The target was the B12-binding domain of the trimethylamine corrinoid protein from Methanosarcina barkeri.

Target sequence: LGTVAIGTIEGDIHSIGKDIVASMLNIAGFKVVDLGRDVPINTFVEKVKELKPQVVASSALMTTTMVNQIQIEEQLKEAGVRDQVKTMVGGAPVTQDWADKIGADIYGESANDAVAKVKAALNV

Starting antibody Fv, numbered sequentially along each chain: VH: EVQLVQSGAEVKKPGSSVKVSCKASGGKFEYYVFSWVRQAPGQGLEWMGGILPIIDTTNYAQKFQGRVTITADESTSTAYMELSSLRSEDTAVYYCARQSILFLPKELNAASWGQGTLVTVSS VL: NFMLTQPHSVSESPGKTVTISCTRSSGNIGSNDVYWYQQRPGSAPTTVIYRNTNRSSGVPDRFSGSIDSSSNSASLTISGLKTEDEADYYCQSDTDDPVARVFGGGTKLTVL

Folding the sequences together gives this model.
Amino acid sequence: LGTVAIGTIEGDIHSIGKDIVASMLNIAGFKVVDLGRDVPINTFVEKVKELKPQVVASSALMTTTMVNQIQIEEQLKEAGVRDQVKTMVGGAPVTQDWADKIGADIYGESANDAVAKVKAALNV
Amino acid sequence: EVQLVQSGAEVKKPGSSVKVSCKASGGKFEYYVFSWVRQAPGQGLEWMGGILPIIDTTNYAQKFQGRVTITADESTSTAYMELSSLRSEDTAVYYCARQSILFLPKELNAASWGQGTLVTVSS
Amino acid sequence: NFMLTQPHSVSESPGKTVTISCTRSSGNIGSNDVYWYQQRPGSAPTTVIYRNTNRSSGVPDRFSGSIDSSSNSASLTISGLKTEDEADYYCQSDTDDPVARVFGGGTKLTVL
Repeated sequence: LGTVAIGTIEGDIHSIGKDIVASMLNIAGFKVVDLGRDVPINTFVEKVKELKPQVVASSALMTTTMVNQIQIEEQLKEAGVRDQVKTMVGGAPVTQDWADKIGADIYGESANDAVAKVKAALNV
Repeated sequence: EVQLVQSGAEVKKPGSSVKVSCKASGGKFEYYVFSWVRQAPGQGLEWMGGILPIIDTTNYAQKFQGRVTITADESTSTAYMELSSLRSEDTAVYYCARQSILFLPKELNAASWGQGTLVTVSS
Repeated sequence: NFMLTQPHSVSESPGKTVTISCTRSSGNIGSNDVYWYQQRPGSAPTTVIYRNTNRSSGVPDRFSGSIDSSSNSASLTISGLKTEDEADYYCQSDTDDPVARVFGGGTKLTVL
């Protein structure tokens, strides 16, 4: 169905919510590349270049770490690959309004919601 | 092009308040930490506090806690600093400065400074 | 919570090299980005170095910033000194709080 790269953003060591989303995406038939936790911002960009996934997803569980989701958006643009991938954001402090503000394509409110929205964004 | 333009000089009486504005251009307003930094005559730079509008988070230096209020208005791209209960020792030039939260080494991501606002507190 | 210590003044002859230190009192200097500002008399500060090593536009390449973990310090190095470099120089560090900033006390550079 497509490849999804997912990780918890730099500065954030939480992994449980991200792991649940990754598991549900895998069960749904996506190839999931789990980047882990406390993932450097440049690693997200490098994996988009390397794997050419359909979706790159970041999870943030603190308001201080969710600002690093902006870095992913801006660094994908600088690298010239922003248009090649859908970005997804999630995590406890993350909202649809946040996703809209930073220019992310998908806001995953829950693991079930994330799977549904990834399918919709990819027309599968 | 980055510009931070501050409001004009003010003369205030002790016990009153002053509110200084800082209008920013260039880059996305919300992606900058705005700091207020003052400089008394012949002294160094003293950080008073700041705001990061994208998450609506403020922090104040302990010395000014309770007297300083820092706000931002995204719709006008303007940061504000209000200092209350003014004393003669608050006479200083008040600067706004901004630092991008973005790591990329681009000129819009460099720090920049306003021209300064002289606030004179005298009876 | 940490402080940044700079020498009060430094001086050097035209054409020579000067290094202005910025020593962090606790934690690691490399944990948070360091900025360097130049302030000429009567003027607002201007940025020379941002995020440890990046020169602002228009800043000559004879200005460089560096981080030294062993001395827990940042440095501003100015080679080929010119009389126009005479100014006050401030270091400033970010902190783990996204908004809070720490300034050094400033260094007066005299070019003799």

All structures and outcomes described here were predicted by computation, and none was tested experimentally.

## Candidate 1

The starting antibody, the first working design, received two substitutions in heavy-chain CDR-H3: F to K at position 103 and P to K at position 105. Predicted affinity fell. F103 had rested against target I41 and made a backbone hydrogen bond to target Q71, whereas P105 had no regular partner. The candidate could not be placed reliably on the target, and neither lysine could be blamed individually.

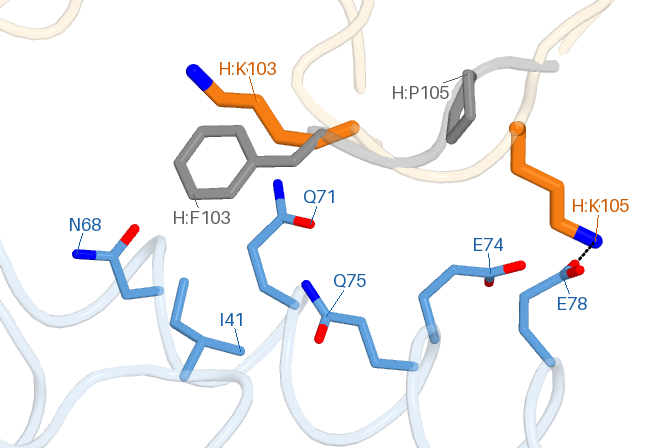
Heavy-chain F to K at 103 and P to K at 105 (old side chains gray, new ones orange), with target I41, Q71, Q75 and E78 in blue. Throughout, dashed lines are the polar contacts of just the one model drawn; the discussion ignores those that don't recur across predictions.

## Candidate 2

L to Y at heavy-chain position 104, also in CDR-H3, was predicted to destabilize the complex. The leucine had lain against target Q75 and E78, about one helical turn apart. A larger, rigid ring may have fitted that surface poorly, although no dependable structure emerged to show it.

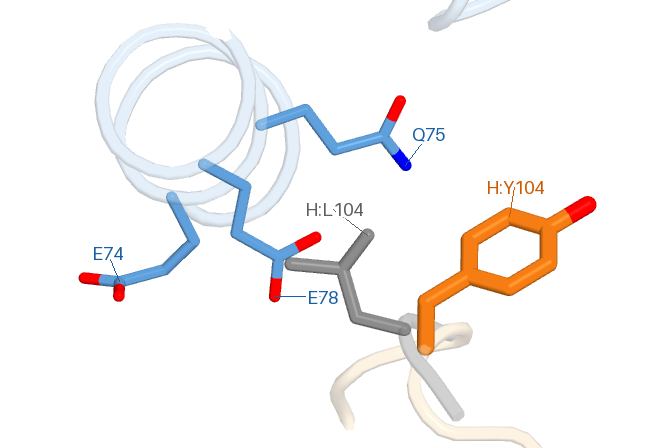
Heavy-chain L to Y at 104, with target E74, Q75 and E78.

## Candidate 3

With I to H at heavy-chain position 101, predicted affinity dropped. This CDR-H3 isoleucine had hydrogen-bonded to target Q71 through its backbone. Histidine offers the same backbone groups, yet the binding mode became uncertain, suggesting that the side chain helped to position the loop.

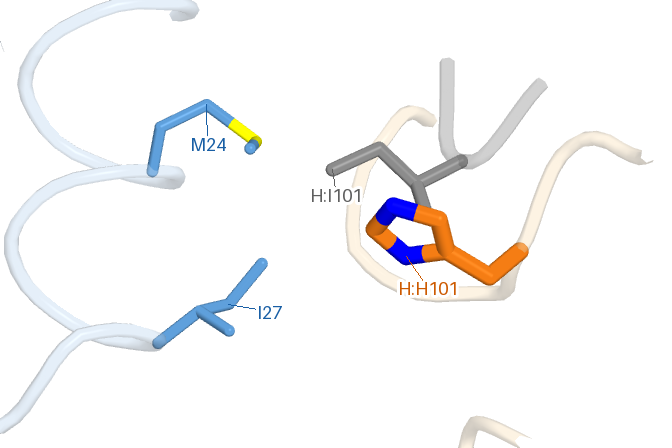
Heavy-chain I to H at 101, with the old binder laid onto the new pose and target M24 and I27 drawn.

## Candidate 4

F to Y at heavy-chain position 103 left predicted affinity about the same. Tyrosine kept the backbone bond to target Q71 but not the contact with target I41. Heavy-chain L102 gained contacts with target I70 and Q71, and heavy-chain P105 with target E78. Meanwhile heavy-chain L104 left target Q75 and E78, and heavy-chain K106 lost its salt bridge to that glutamate. These shifts apparently cancelled, and the substitution was not kept.

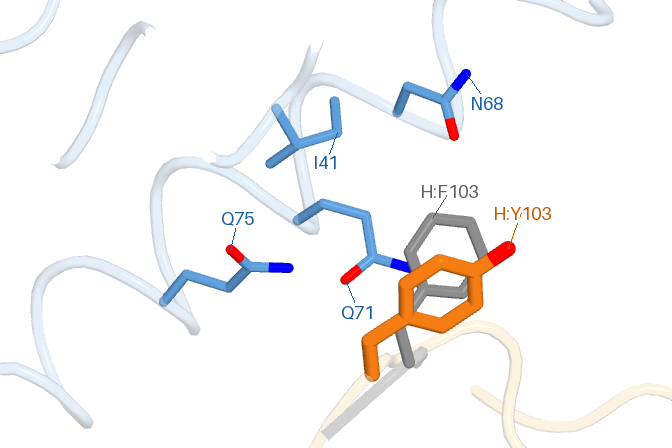
Heavy-chain F to Y at 103, with target I41, N68, Q71 and Q75.

## Candidate 5

I to Y at heavy-chain position 101 lowered predicted affinity. The antibody's placement was too uncertain to tell whether the backbone bond to target Q71 survived. Both ring-bearing replacements had fared poorly, so the loop may have depended on a branched aliphatic side chain here.

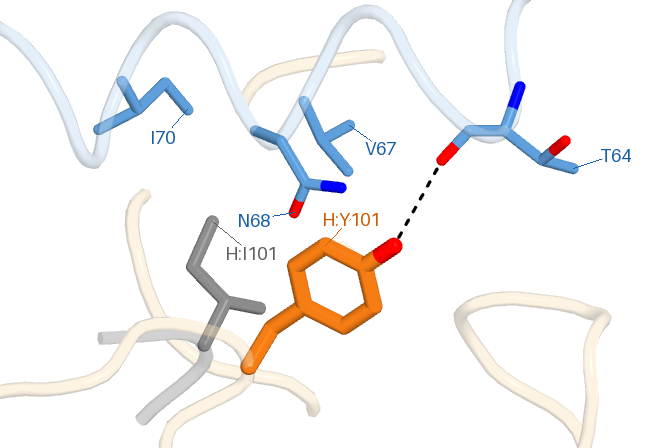
Heavy-chain I to Y at 101, with target T64, V67, N68 and I70.

## Candidate 6

In light-chain CDR-L3, P to L at position 98 made no appreciable difference to predicted affinity. Leucine retained proline's contact with target T64 and also reached target V67. Heavy-chain L102, L104 and P105 gained contacts with target Q71, E74 and E78, respectively.

Polar losses may have offset this packing: the hydrogen bond from heavy-chain K28 to the backbone of target K101, the backbone bond from heavy-chain F103 to target Q71, and the salt bridge from heavy-chain K106 to target E78. The working design was unchanged.

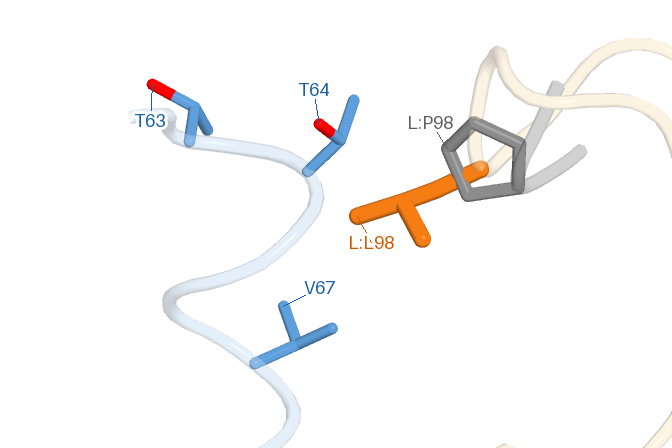
Light-chain P to L at 98, with target T63, T64 and V67.

## Candidate 7

After F to Q at heavy-chain position 103, predicted affinity held roughly steady. As with tyrosine, the backbone bond to target Q71 persisted without the contact to target I41. Heavy-chain L104 reached target E74 and heavy-chain P105 reached target E78, while heavy-chain K106 lost its salt bridge. The aromatic ring thus seemed dispensable, but glutamine was not adopted.

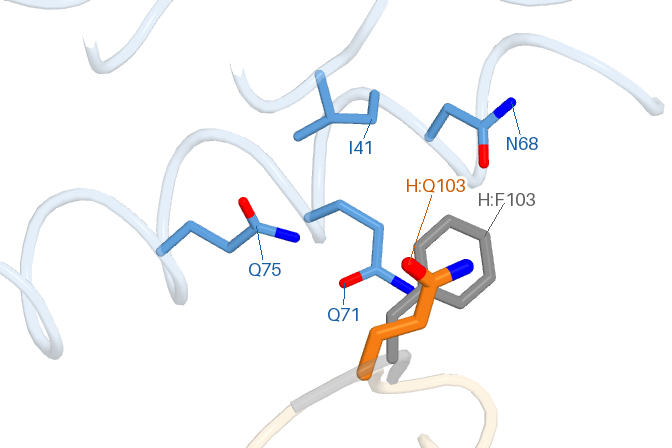
Heavy-chain F to Q at 103, with target I41, N68, Q71 and Q75.

## Candidate 8

I to L at heavy-chain position 55, in CDR-H2, was predicted to destabilize the complex. Isoleucine had nestled against the hydrophobic target residues V67 and W98; with leucine, no convincing bound arrangement appeared. Because the two are isomers, the result pointed to side-chain branching more than to hydrophobicity.

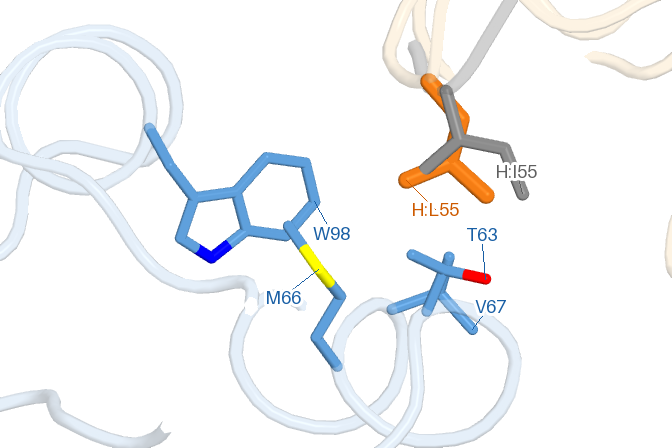
Heavy-chain I to L at 55, with target T63, M66, V67 and W98.

## Candidate 9

The heavy chain received E to Y at position 30, in CDR-H1, and F to I at position 103. Predicted affinity declined. E30 had made no lasting contact, while F103 had engaged target I41 and Q71. Isoleucine branches close to the backbone and might have distorted CDR-H3, but an unreliable structure and two simultaneous substitutions left the cause open.

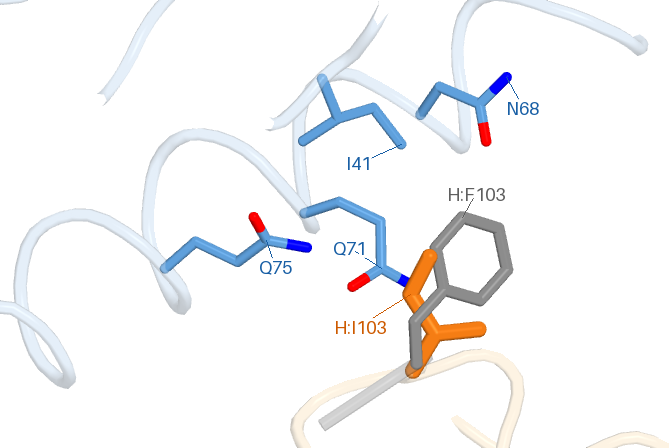
Heavy-chain F to I at 103, with target I41, N68, Q71 and Q75.

## Candidate 10

Pairing E to Y at heavy-chain position 30 with K to N at heavy-chain position 106 left the predicted stability of the complex much as it was. Y30 leaned on target K101, whereas the shorter, neutral N106 gave up the salt bridge to target E78.

Target K101 also gained a salt bridge with heavy-chain E74, and its backbone exchanged a hydrogen bond with heavy-chain K28 for one with heavy-chain Y31. Heavy-chain L102 replaced heavy-chain I54 against target I70, and heavy-chain I55 left target W98. The trade appeared even, and neither substitution was retained.

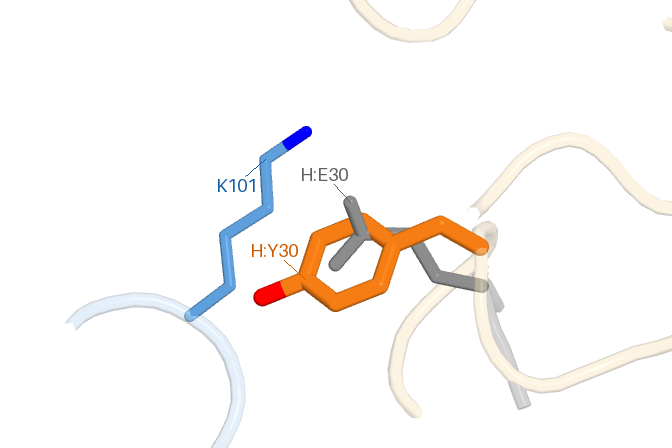
Heavy-chain E to Y at 30, with target K101.

## Candidate 11

Together, Y to E at heavy-chain position 31 and I to T at heavy-chain position 54 were predicted to destabilize the complex. Y31, in CDR-H1, had covered target I70 and E74, and I54, in CDR-H2, had met target I70, W98 and K101. Glutamate may have been repelled by target E74, and threonine offered less nonpolar surface. The effects could not be separated, and the modelled orientation was doubtful.

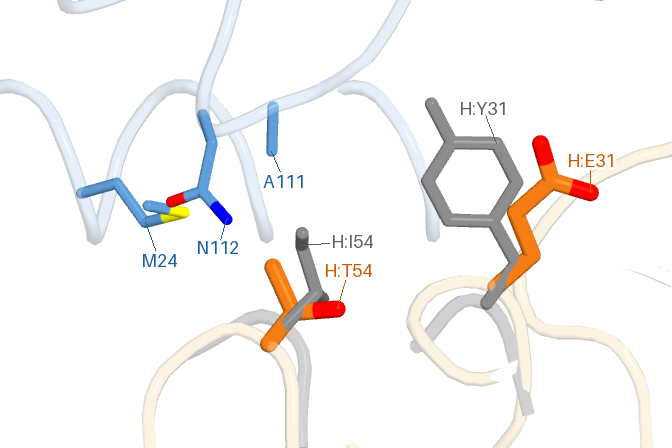
Heavy-chain Y to E at 31 and I to T at 54, with the old binder laid onto the new pose and target M24, A111 and N112 drawn.

## Candidate 12

With F to D at heavy-chain position 103, predicted affinity fell. No trustworthy structure showed what replaced the contacts with target I41 and Q71. Since neutral glutamine had been tolerated, the trouble may have been a negative charge near a target helix already carrying E74 and E78.

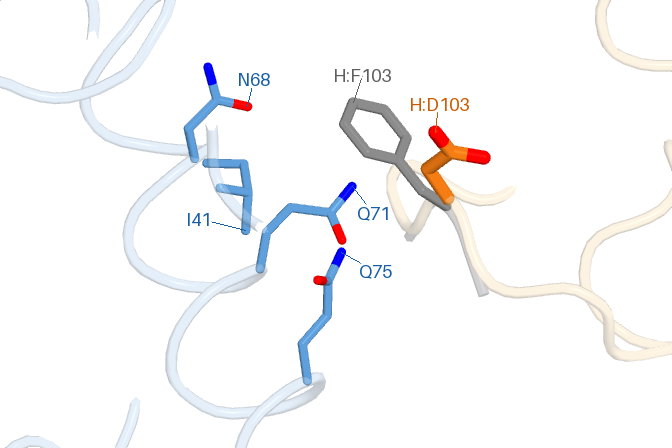
Heavy-chain F to D at 103, with target I41, N68, Q71 and Q75.

## Candidate 13

Heavy-chain CDR-H3 received P to K at position 105 and L to K at position 108. Predicted affinity rose, and this candidate became the working design. The backbones of heavy-chain K105 and K106 now hydrogen-bonded to target E78, and the K106 salt bridge disappeared. Heavy-chain F103 left target I41 but added a backbone bond to target Q75, while heavy-chain L104 gained contact with target E74.

Proline lacks an amide hydrogen and restricts the backbone, so its removal plausibly let the loop donate hydrogen bonds to the glutamate. K108 had no consistent target partner, but could have contributed through charge or loop shape, so the credit belonged to the pair.

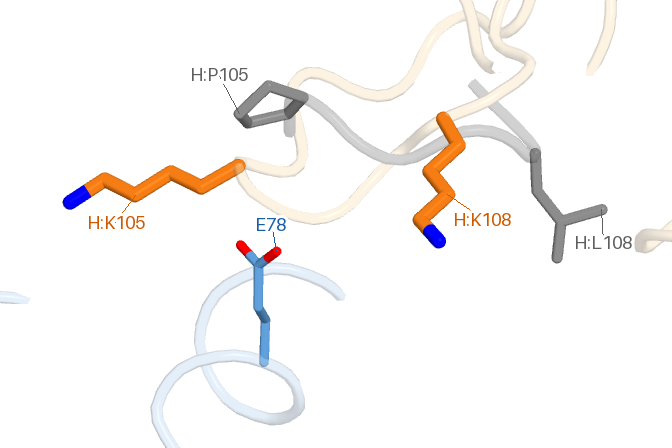
Heavy-chain P to K at 105 and L to K at 108, with the old binder laid onto the new pose and target E78 drawn.

## Candidate 14

Y to L at heavy-chain position 31 was predicted to destabilize the complex severely. Tyrosine had spanned target I70 and E74, and without it the antibody found no well-defined position. Leucine, though hydrophobic, probably could not reproduce the ring's reach and flat face.

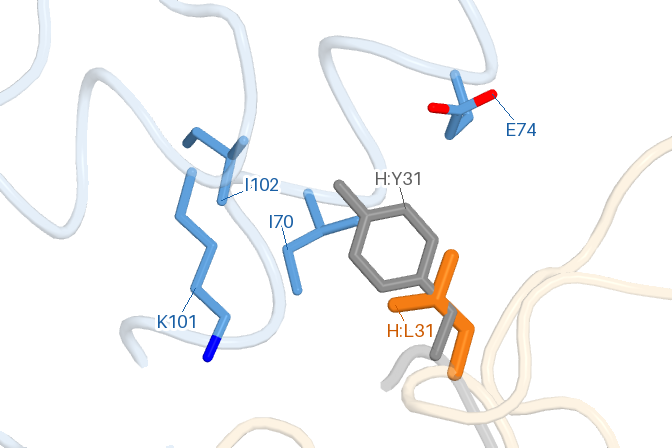
Heavy-chain Y to L at 31, with target I70, E74, K101 and I102.

## Candidate 15

K to S at heavy-chain position 106 sent predicted affinity sharply down. Lysine had both lain against target E78 and bonded to it through the backbone. Serine lacks the length and positive charge that may have supported this arrangement, although the candidate's structure was too uncertain to confirm that reading.

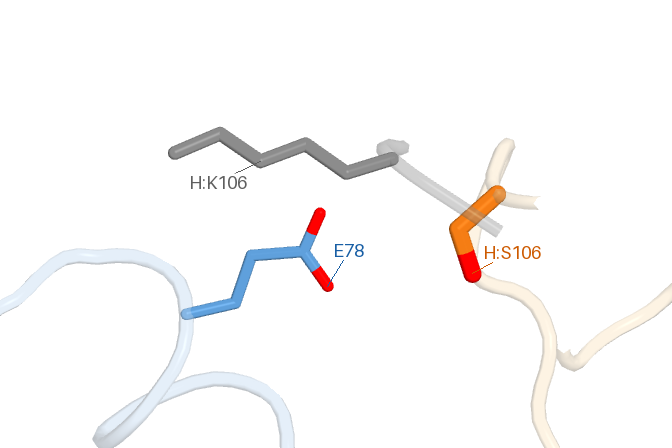
Heavy-chain K to S at 106, with target E78.

## Candidate 16

P to L at light-chain position 98, now alongside heavy-chain K105 and K108, was predicted to stabilize the complex and was carried forward. Leucine again touched target T64 and extended to the nonpolar target V67. Unlike in candidate 6, no contacts were lost elsewhere, which may explain why the same added packing now paid off.

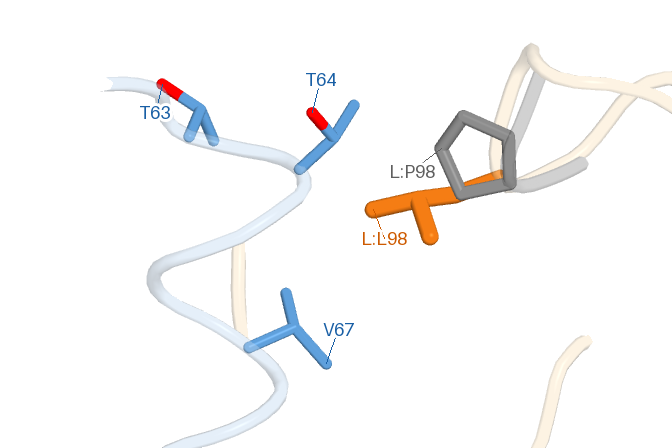
Light-chain P to L at 98, with target T63, T64 and V67.

## Candidate 17

Y to L at heavy-chain position 31 was repeated on the updated working design, and predicted affinity fell steeply. Removing the ring from target I70 and E74 again left the binding mode unresolved. The extra light-chain contact apparently could not compensate.

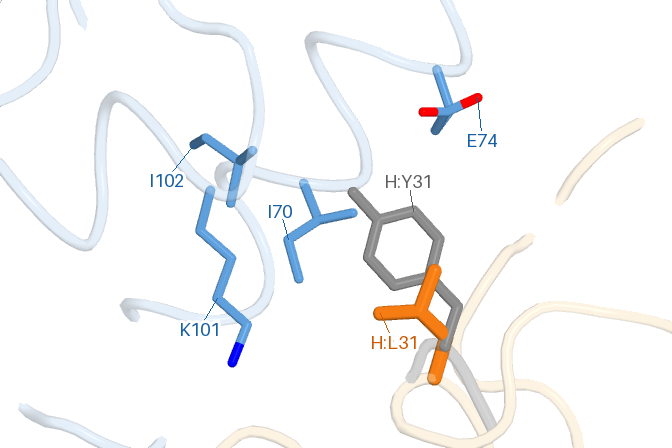
Heavy-chain Y to L at 31, with target I70, E74, K101 and I102.

## Candidate 18

L to Y at heavy-chain position 104, in this newer background, was predicted to destabilize the complex greatly. Leucine had touched target E74, Q75 and E78; tyrosine engaged only E74, through packing and a hydrogen bond. Heavy-chain K106 regained packing and a salt bridge with target E78, but heavy-chain Y31, I54 and I55 lost contacts with target E74, I70 and W98, respectively. The bulkier ring seemed to disturb the neighbouring loops at a cost that the new polar bonds did not repay.

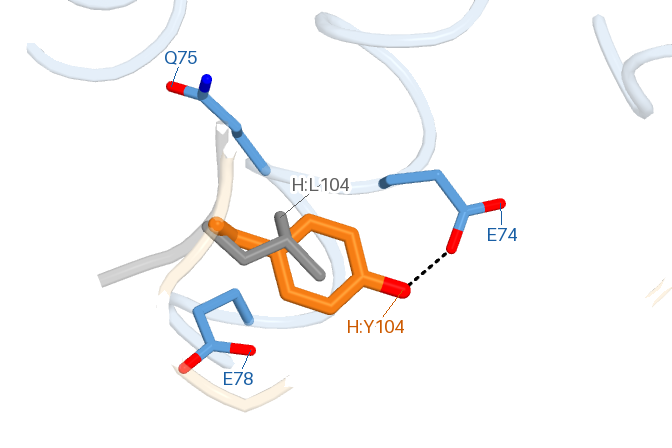
Heavy-chain L to Y at 104, with target E74, Q75 and E78.

## Candidate 19

With F to K at heavy-chain position 103, predicted affinity rose, and the substitution joined the working design. Lysine made the same backbone bonds to target Q71 and Q75 as phenylalanine, so the contacts did not explain the gain. Longer-range attraction to the acidic helix was one possibility. Candidate 1 had also carried heavy-chain K103 and K105, but without heavy-chain K108 and light-chain L98, and had fared poorly.

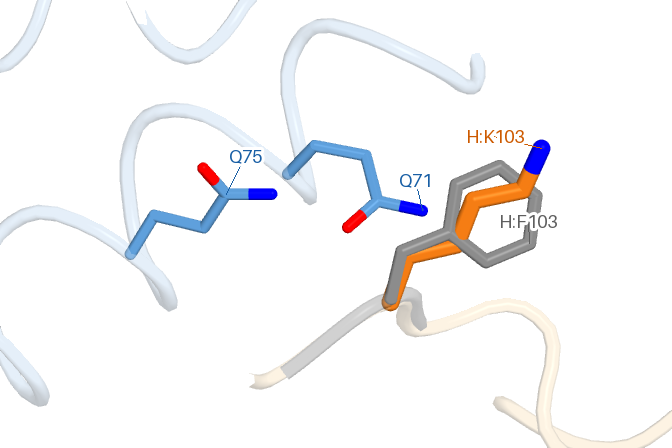
Heavy-chain F to K at 103, with target Q71 and Q75.

## What the predictions favored

Candidate 19 was the best overall, combining heavy-chain K103, K105 and K108 with light-chain L98. Its predicted affinity was far above that of the start, although its interface was modelled with only moderate confidence.

Final sequence: VH: EVQLVQSGAEVKKPGSSVKVSCKASGGKFEYYVFSWVRQAPGQGLEWMGGILPIIDTTNYAQKFQGRVTITADESTSTAYMELSSLRSEDTAVYYCARQSILKLKKEKNAASWGQGTLVTVSS VL: NFMLTQPHSVSESPGKTVTISCTRSSGNIGSNDVYWYQQRPGSAPTTVIYRNTNRSSGVPDRFSGSIDSSSNSASLTISGLKTEDEADYYCQSDTDDLVARVFGGGTKLTVL

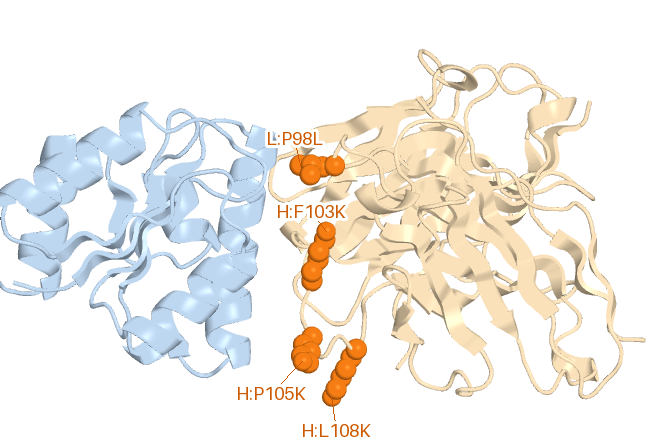
The final complex, with the target pale blue, the binder pale orange and side chains that differ from the start as orange spheres.

On the largely nonpolar part of this helical site, the predictions favored closely fitted side chains: tyrosine at heavy-chain 31 over target I70 and E74, isoleucines at heavy-chain 54 and 55 around target W98, and leucine at light-chain 98 against target T64 and V67. The evidence for position 54 was weaker, since it was never varied alone.

Along target Q71, Q75 and E78, they favored backbone hydrogen bonds from heavy-chain positions 101, 103, 105 and 106. That loop did best with isoleucine at 101, leucine at 104 and lysines at 103, 105, 106 and 108, while the unvaried L102 rested on target E74.

In the heavy chain, the predictions argued against rings at 101 or 104, leucine at 31 or 55, aspartate at 103 and serine at 106. Background mattered too: light-chain L98 and heavy-chain K103 raised predicted affinity only in designs that already carried the lysine pair at heavy-chain 105 and 108.